Side-chain replacements in a minibinder against a betaproteobacterial exported protein

The starting design is a 75-residue minibinder that rests its third and fourth helices, and the loop before them, against a surface formed mostly by loops of an exported protein from Betaproteobacteria. All structures and changes in binding are computed, not measured.

Target sequence: MRRRFRTAAAVWAAGLSAAAAEPLPQLDLPRTTLTLNGQAAEVQMAADETSQQIGLMYRRRMPANEGMLFVFDQTAVQCLWMRHTPLPLTAAFIREDGRIASLHDMVPYSTRIHCSPEPVRYALEMNRGWFAGHGIGVGHLVRGLPVFR

Starting binder sequence: MDKKELKELLEELKELIDEKDIKAAKEMIKEIEETDKDKFFVGGSSSEMFMKVLDENPKGFEDVGDAVEVILKVL

Backbone model:
């Protein structure tokens, strides 16, 4: 009995403590289609604080024309980061009028904080290179955004 | 609370960040969140993001300081 307890306890305790399960990615948020420069993007909508804090964390794959739309409660300066985010992304900060205010290439896993250079109502995260690859830049209109009154 | 008061608190936070006073910086981040509680100027997740960076990242002061500078330019 003493031999089994000492061996089993040491192995199990060390292994279990070191191998805590990684949280699951958000795959079940509501979706909508946006149009930018004639190109469709299918996006999940993160419209509450909890879904926005998770974002694309732990997501290892995302189809080329899919992304995540952050729908903020207020037009304000907004900040994003890549904590726990393995995908290389570009974020567009989007004004209340639907025009892109800025574009930010973000490094996987980085805690560098990217803030909007003016008050914004939305952010759109796509795979890195998606905006440039479709000729989309600052000032372009994003169509299909949910509008609040 | 008004934009001028928020700006003054952010300037003070920048000084605390430059001094690497993590405890005072965290207390200031909480005061900033309370001053802008309706989130008119800075989004609500920003304060939690700043706190987490200061706790977890060796460059935490630099990352928070850079973000504060961007926000100050908007205000």
């Amino acid at each position: 009995m003493r031999r089994r307890f000492r061996t089993a306890a040491a192995v199990w305790a060390a292994g279990l403590s070191a191998a805590a399960a990684e949280p699951l990615p958000q795959l079940d948020l509501p979706r909508t289609t946006l149009t930018l420069n004639g190109q469709a993007a299918e996006v999940q909508m993160a419209a509450d604080e909890t879904s926005q804090q998770i974002g694309l964390m732990y997501r290892r794959r995302m189809p080329a024309n899919e992304g995540m739309l952050f729908v903020f409660d207020q037009t304000a300066v907004q900040c994003l980061w890549m904590r726990h985010t393995p995908l290389p992304l570009t974020a567009a900060f989007i004004r209340e009028d639907g025009r892109i205010a800025s574009l930010h290439d973000m490094v996987p896993y980085s805690t560098r904080i990217h803030c909007s250079p003016e008050p914004v109502r939305y952010a759109l995260e796509m795979n890195r290179g998606w905006f440039a690859g479709h000729g989309i830049g600052v000032g372009h209109l994003v169509r299909g955004l949910p509008v609040f009154r | 609370m008004d934009k001028k008061e928020l700006k003054e608190l952010l300037e003070e936070l920048k000084e605390l960040i430059d001094e690497k006073d993590i405890k005072a910086a965290k207390e200031m981040i909480k005061e900033i969140e309370e001053t802008d509680k309706d989130k008119f100027f800075v989004g609500g997740s920003s304060s939690e993001m700043f706190m987490k960076v200061l706790d977890e990242n060796p460059k935490g002061f630099e990352d928070v300081g850079d973000a504060v500078e961007v926000i100050l330019k908007v205000l």

Binder M49, F50 and V53 in helix 3 cover a hydrophobic patch of target C79, L80, W81 and I113. In helix 4, binder A67, V70 and V74 extend the packing across target I113, C115, V77 and P117 to P119. Binder F41 and G43 form backbone hydrogen bonds with target V77, while binder E56 forms a salt bridge with target R83. Replacements always refer to the binder.

The variant with D38→E and K52→Y is predicted to bind far less avidly than the starting design. Position 38 only grazes target Q74 with either side chain. The tyrosine keeps the lysine's packing against target W81 and R83, removes a like-charge pairing and reaches target T111. However, the binder shifts, losing its salt bridge to target R83 and hydrogen bonds to target V77 and T111, which may outweigh those gains.

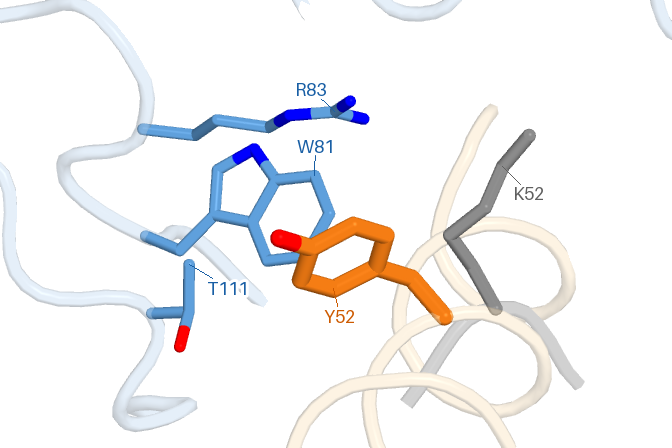
K52→Y beside target W81, R83 and T111, with the old side chain gray, the new one orange and target residues blue. Throughout, dashed lines are the polar contacts of just the one model drawn; the text counts only contacts that most of the models share.

Bearing K52→Y and V53→W, the binder is predicted to bind far less strongly than the starting design. No reliable pose emerges. Binder V53 normally lies against target W81 and I113, where tryptophan may be too bulky, although the tyrosine shared with the previous variant could also be responsible.

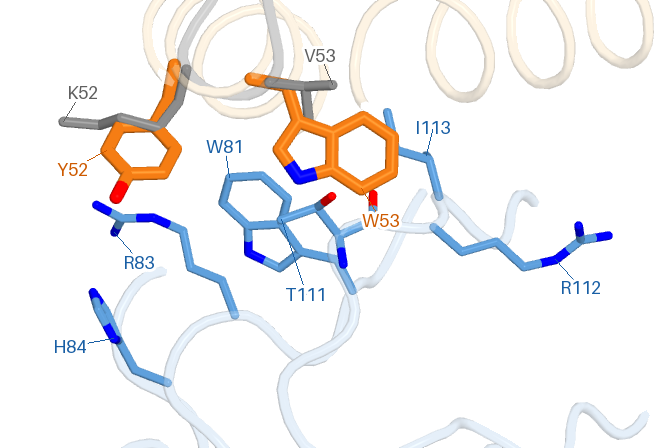
V53→W and K52→Y laid onto the earlier pose, with target W81, R83 and I113.

Together, F40→V, S45→N, E48→D and D63→Y are predicted to be beneficial for binding, and this variant becomes the best design so far. In helix 4, the tyrosine trades a hydrogen bond to target T111 for packing against T111 and R112, and binder E62 and D66 gain salt bridges to that arginine. The shorter acid at position 48 withdraws from target E49, plausibly easing repulsion, but gives up a hydrogen bond to target Q53. Binder V40 and N45 make little or no contact. The gain cannot be assigned to one replacement.

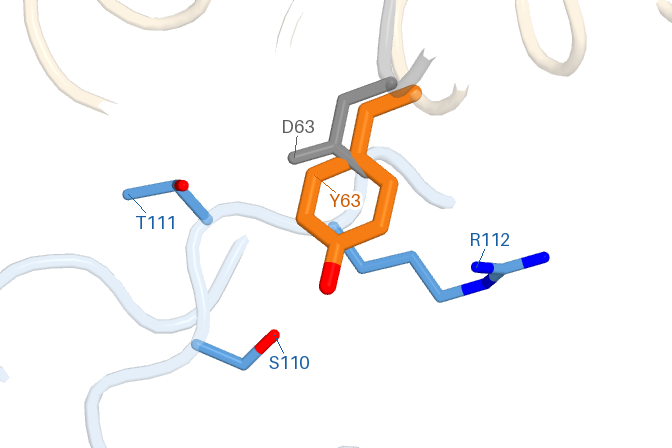
D63→Y beside target S110, T111 and R112.

With M49→Q, V53→L, Y63→F and V74→I, computed binding is much looser than in the best design so far. The complex cannot be modelled with confidence. All four original residues pack against the target, so several explanations fit: glutamine brings a polar amide to the hydrophobic patch, leucine and isoleucine need more room than valine, and phenylalanine lacks the tyrosine hydroxyl.

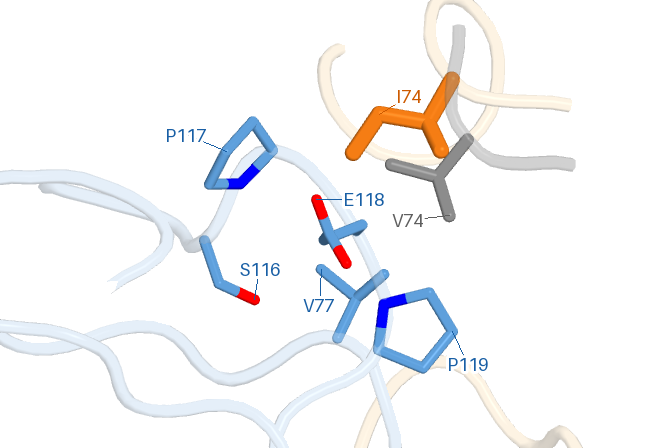
V74→I beside target V77, P117, E118 and P119.

The N45→Q and Y63→D variant is predicted to bind less avidly than the best design so far. The glutamine merely brushes target E49, Q52 and Q53. Aspartate recovers its hydrogen bond to target T111, but the ring's packing and the salt bridge from binder E62 to target R112 disappear. This suggests that the tyrosine contributes to the earlier gain.

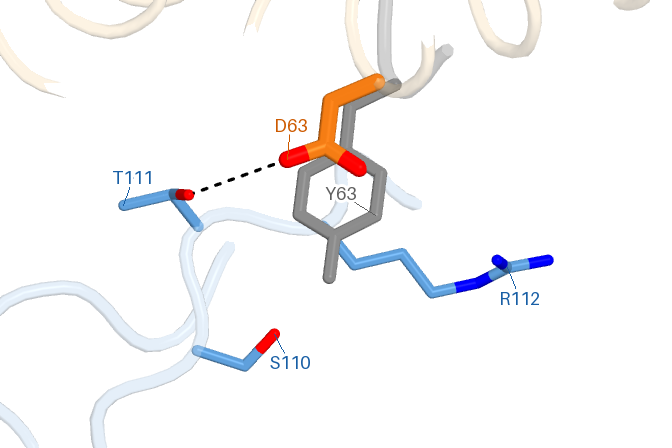
Y63→D beside target S110, T111 and R112.

Carrying G43→F and N45→A, the binder is expected to bind far less strongly than the best design so far. The loop glycine's backbone hydrogen bond to target V77 is lost, and phenylalanine finds no lasting contact in return. Position 45 stays clear of the target before and after, making the loop change the likelier cause.

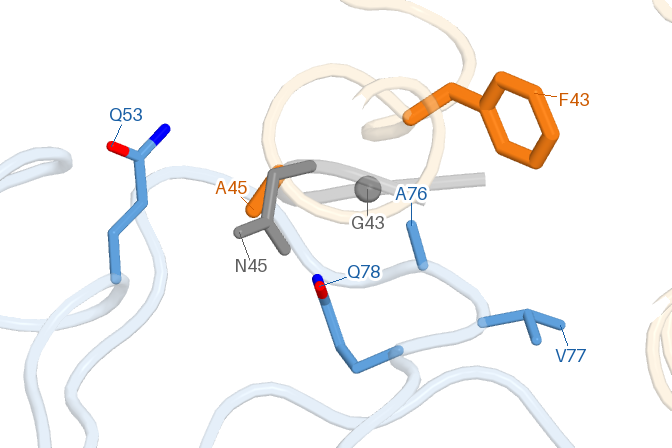
G43→F and N45→A with target Q53, A76, V77 and Q78.

M49→E with K52→N is predicted to be very detrimental relative to the best design so far. Methionine spans target C79, L80, W81 and I113, whereas glutamate reaches only W81, and the asparagine loses the lysine's contact with target R83. The binder shifts and its salt bridges to target R112 break. Placing a carboxylate on a nonpolar surface is probably costly, because it sheds water without gaining a partner.

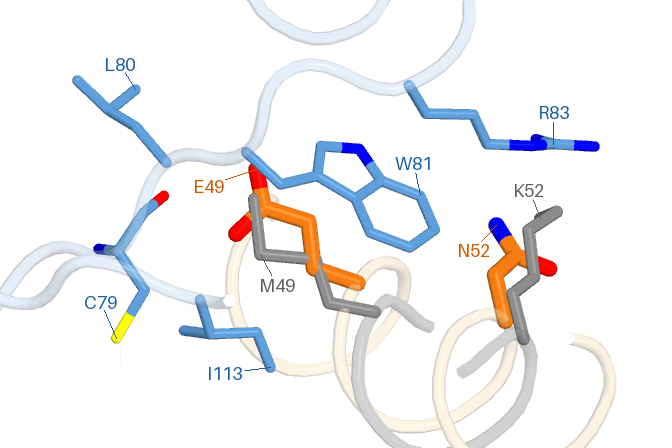
M49→E and K52→N with target C79, L80, W81, R83 and I113.

For V40→E, V42→Y, E56→D and D66→Y, the prediction is much looser binding than in the best design so far. The binder adopts a different pose, with its loop near target I113 and the new Y66 against target Q74 and A76. The salt bridges from binder positions 56 and 66 to target R83 and R112 are gone, suggesting that these pairs help orient the binder.

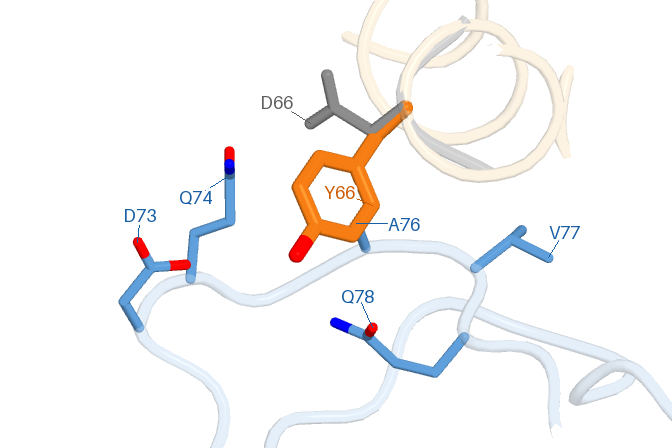
D66→Y near target Q74 and A76, with the old binder laid onto the new pose.

The variant combining G44→T, N45→I, M49→I and V74→E is expected to bind far less avidly than the best design so far. Binder T44 and I45 add packing against target E49, Q52 and Q53, and binder I49 keeps methionine's partners. However, the new glutamate lies against target E118, and the salt bridges to target R112 are lost. Poorer charge pairing, or a poorer fit of the branched isoleucine at position 49, may outweigh the added contacts.

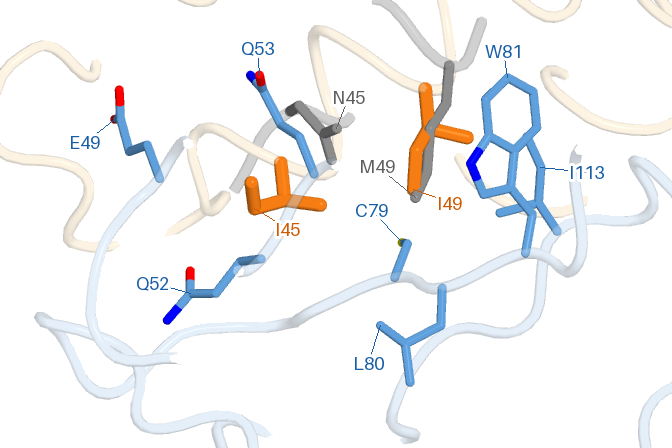
M49→I and N45→I with target Q52, Q53, C79, L80, W81 and I113.

Bearing M28→K and N57→S, the binder is predicted to bind more strongly, and both replacements join the best design so far. Serine keeps the asparagine's hydrogen bond from the loop to target T111, while position 28, in helix 2, has no stable target contact in either form. Some packing elsewhere is even lost, so the contacts do not explain the gain.

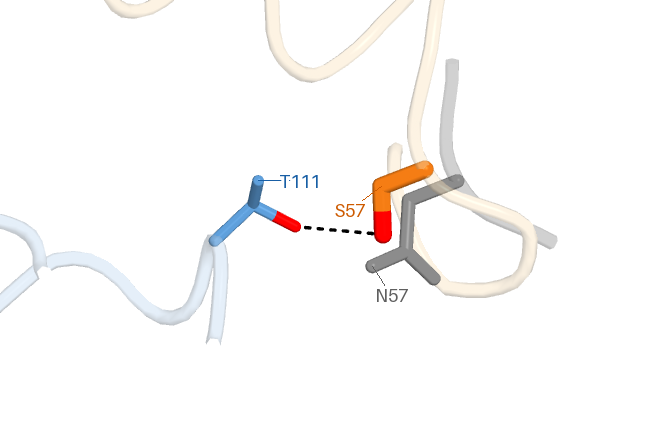
N57→S beside target T111.

G43→T with K52→I is expected to be very detrimental relative to the best design so far. No dependable pose is found. Threonine might disturb the glycine's backbone bond to target V77, and isoleucine might fail to lie along target W81 and R83 as the flexible lysine does, but this variant cannot separate the two.

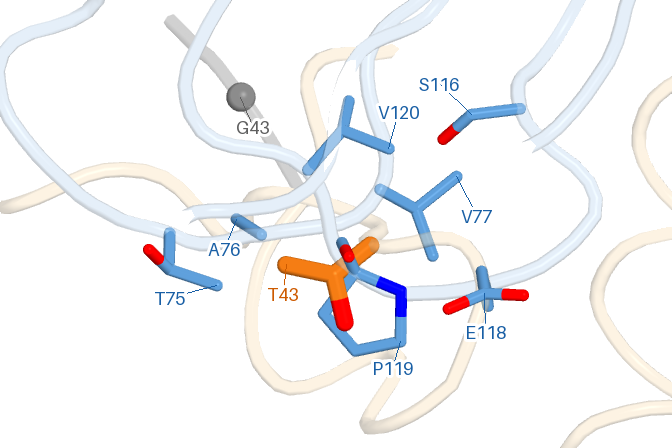
G43→T laid onto the earlier pose, with target A76, V77, E118 and P119.

With K39→I, F41→Y, F50→Y and Y63→E, modelled binding is far looser than in the best design so far. Binder Y50 still meets target I113, and binder E63 hydrogen bonds to that residue's backbone but no longer packs against target T111. The pose shifts: position 39 loses its light contacts, binder Y41 moves to target E49, and the loop's backbone bonds to target V77 break. Losing this anchor is a plausible cause.

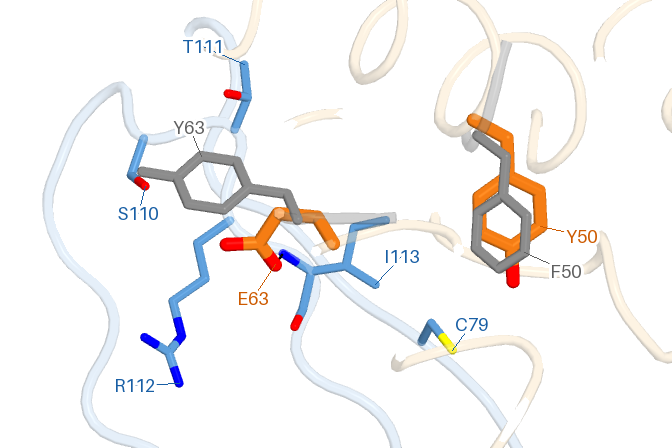
Y63→E and F50→Y with target C79, T111, R112 and I113.

The K39→E, G44→A, N45→Y and Y63→N variant is predicted to bind less avidly than the best design so far. Positions 39 and 45 contribute little contact, and the alanine backbone gains a hydrogen bond to target Q78. Asparagine hydrogen bonds to target T111 but, like aspartate, comes without the ring's packing or the bridge from binder E62 to target R112. This site appears to reward aromatic packing over small polar groups.

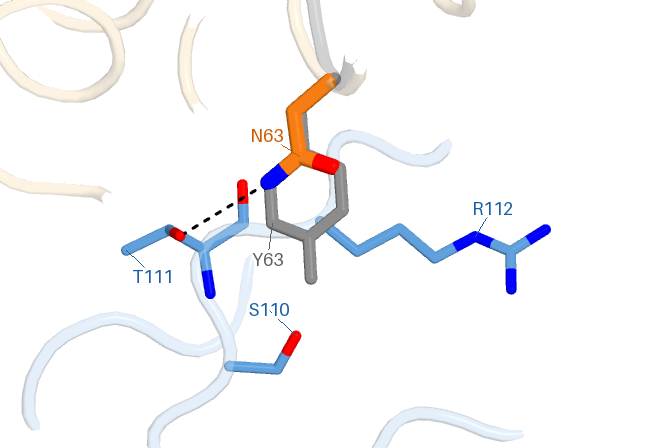
Y63→N beside target S110, T111 and R112.

Carrying F50→Q and D66→N, the binder is expected to bind much less strongly than the best design so far. Its placement on the target is uncertain. One replacement removes an aromatic ring from target I113 and the other neutralizes a partner of target R112, so either could account for the drop.

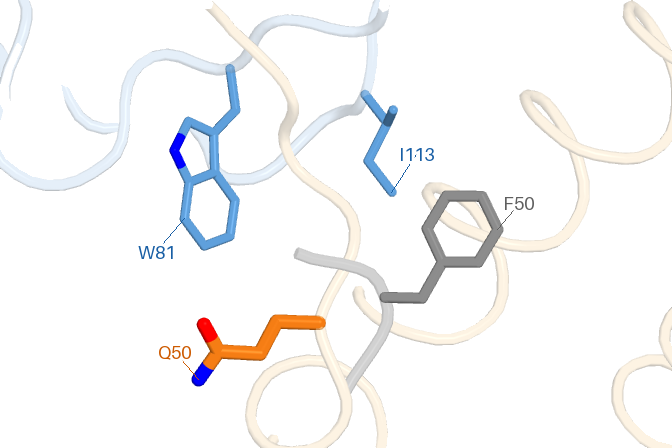
F50→Q laid onto the earlier pose, with target W81 and I113.

E33→H with G44→P is predicted to be about neutral for binding relative to the best design so far, and neither is carried forward. Position 33, in helix 2, remains off the interface. Proline, often tolerated at the start of a helix, exchanges a faint contact with target Q78 for packing against target E49, without evident benefit.

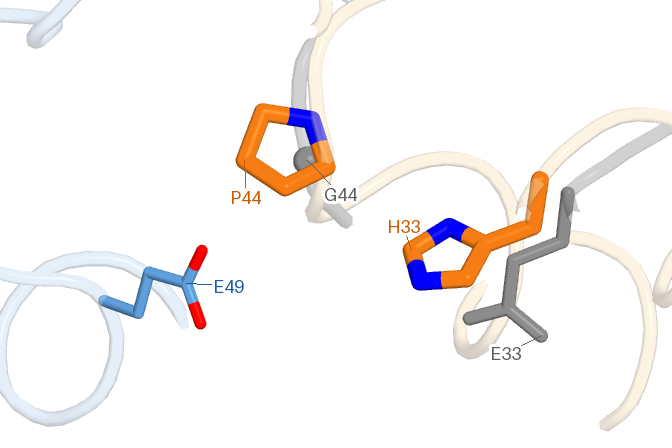
G44→P and E33→H, with target E49 drawn.

With V42→M and G43→T, computed binding is tighter, and this variant becomes the best design so far. Methionine gives up valine's light contacts, and threonine only skims target A76, V77 and Q78. The backbone pairing with target V77 passes from binder positions 41 and 43 to V40, and binder F50 gains packing against target C79. The loop may thus settle into a better register. Glycine is evidently dispensable here, so the earlier loss with G43→T may reflect K52→I or the absence of V42→M.

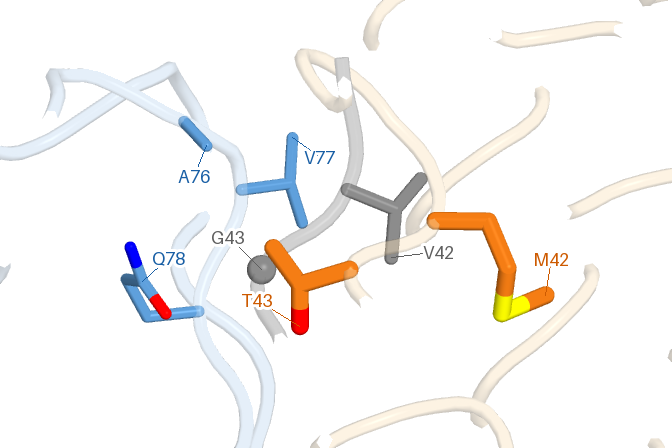
G43→T and V42→M beside target A76, V77 and Q78.

The K39→I and T43→M variant is expected to bind far less avidly than the best design so far. Neither new residue holds a contact with the target. The backbone hydrogen bonds from binder K39 to target Q74 and from binder V40 to target V77 vanish, as does the packing of binder F50 against target C79. Added packing against target A76 and P119 apparently cannot compensate.

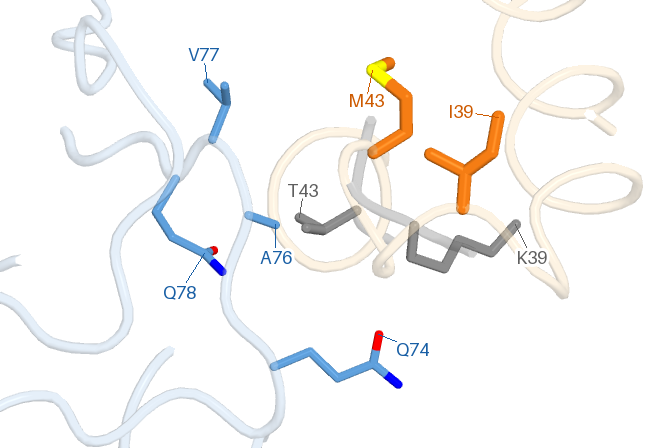
T43→M and K39→I with target Q74, A76, V77 and Q78.

The best design overall carries M28→K, F40→V, V42→M, G43→T, S45→N, E48→D, N57→S and D63→Y. It is predicted to bind far better than the starting design, and its interface is modelled with confidence.

Final binder sequence: MDKKELKELLEELKELIDEKDIKAAKEKIKEIEETDKDKVFMTGNSSDMFMKVLDESPKGFEYVGDAVEVILKVL

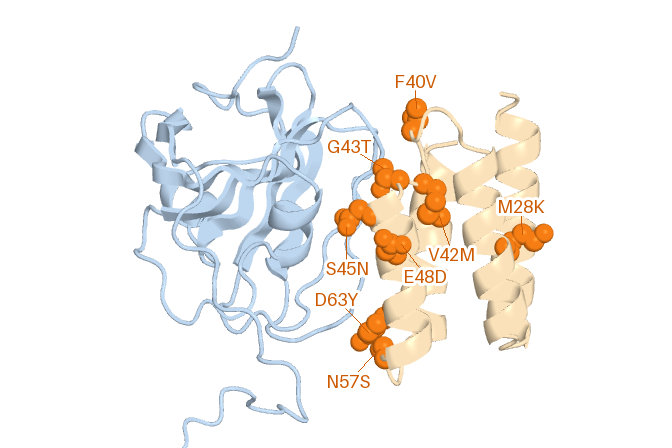
The final complex, with the target pale blue, the binder pale orange and side chains that differ from the start as orange spheres.

The predictions favor a hydrophobic centre, with binder M49, F50 and V53 over target C79, L80, W81 and I113, flanked by the small nonpolar binder residues A67, V70 and V74. Around it they favor a tyrosine at binder position 63 against target T111 and R112, acids at binder positions 62 and 66 for that arginine, binder E56 for target R83, and a small hydrogen-bonding residue at binder position 57 for target T111. The binder loop at positions 38 to 43 contributes mainly through backbone bonds to target Q74 and V77, and the favored sequences preserve a pairing with V77.

The predictions disfavor polar or charged residues in the hydrophobic centre, larger side chains at binder position 53, phenylalanine or methionine at 43, isoleucine at 39, and the loss of binder K52 or Y63. Because every variant combines replacements, these preferences at individual positions remain inferences.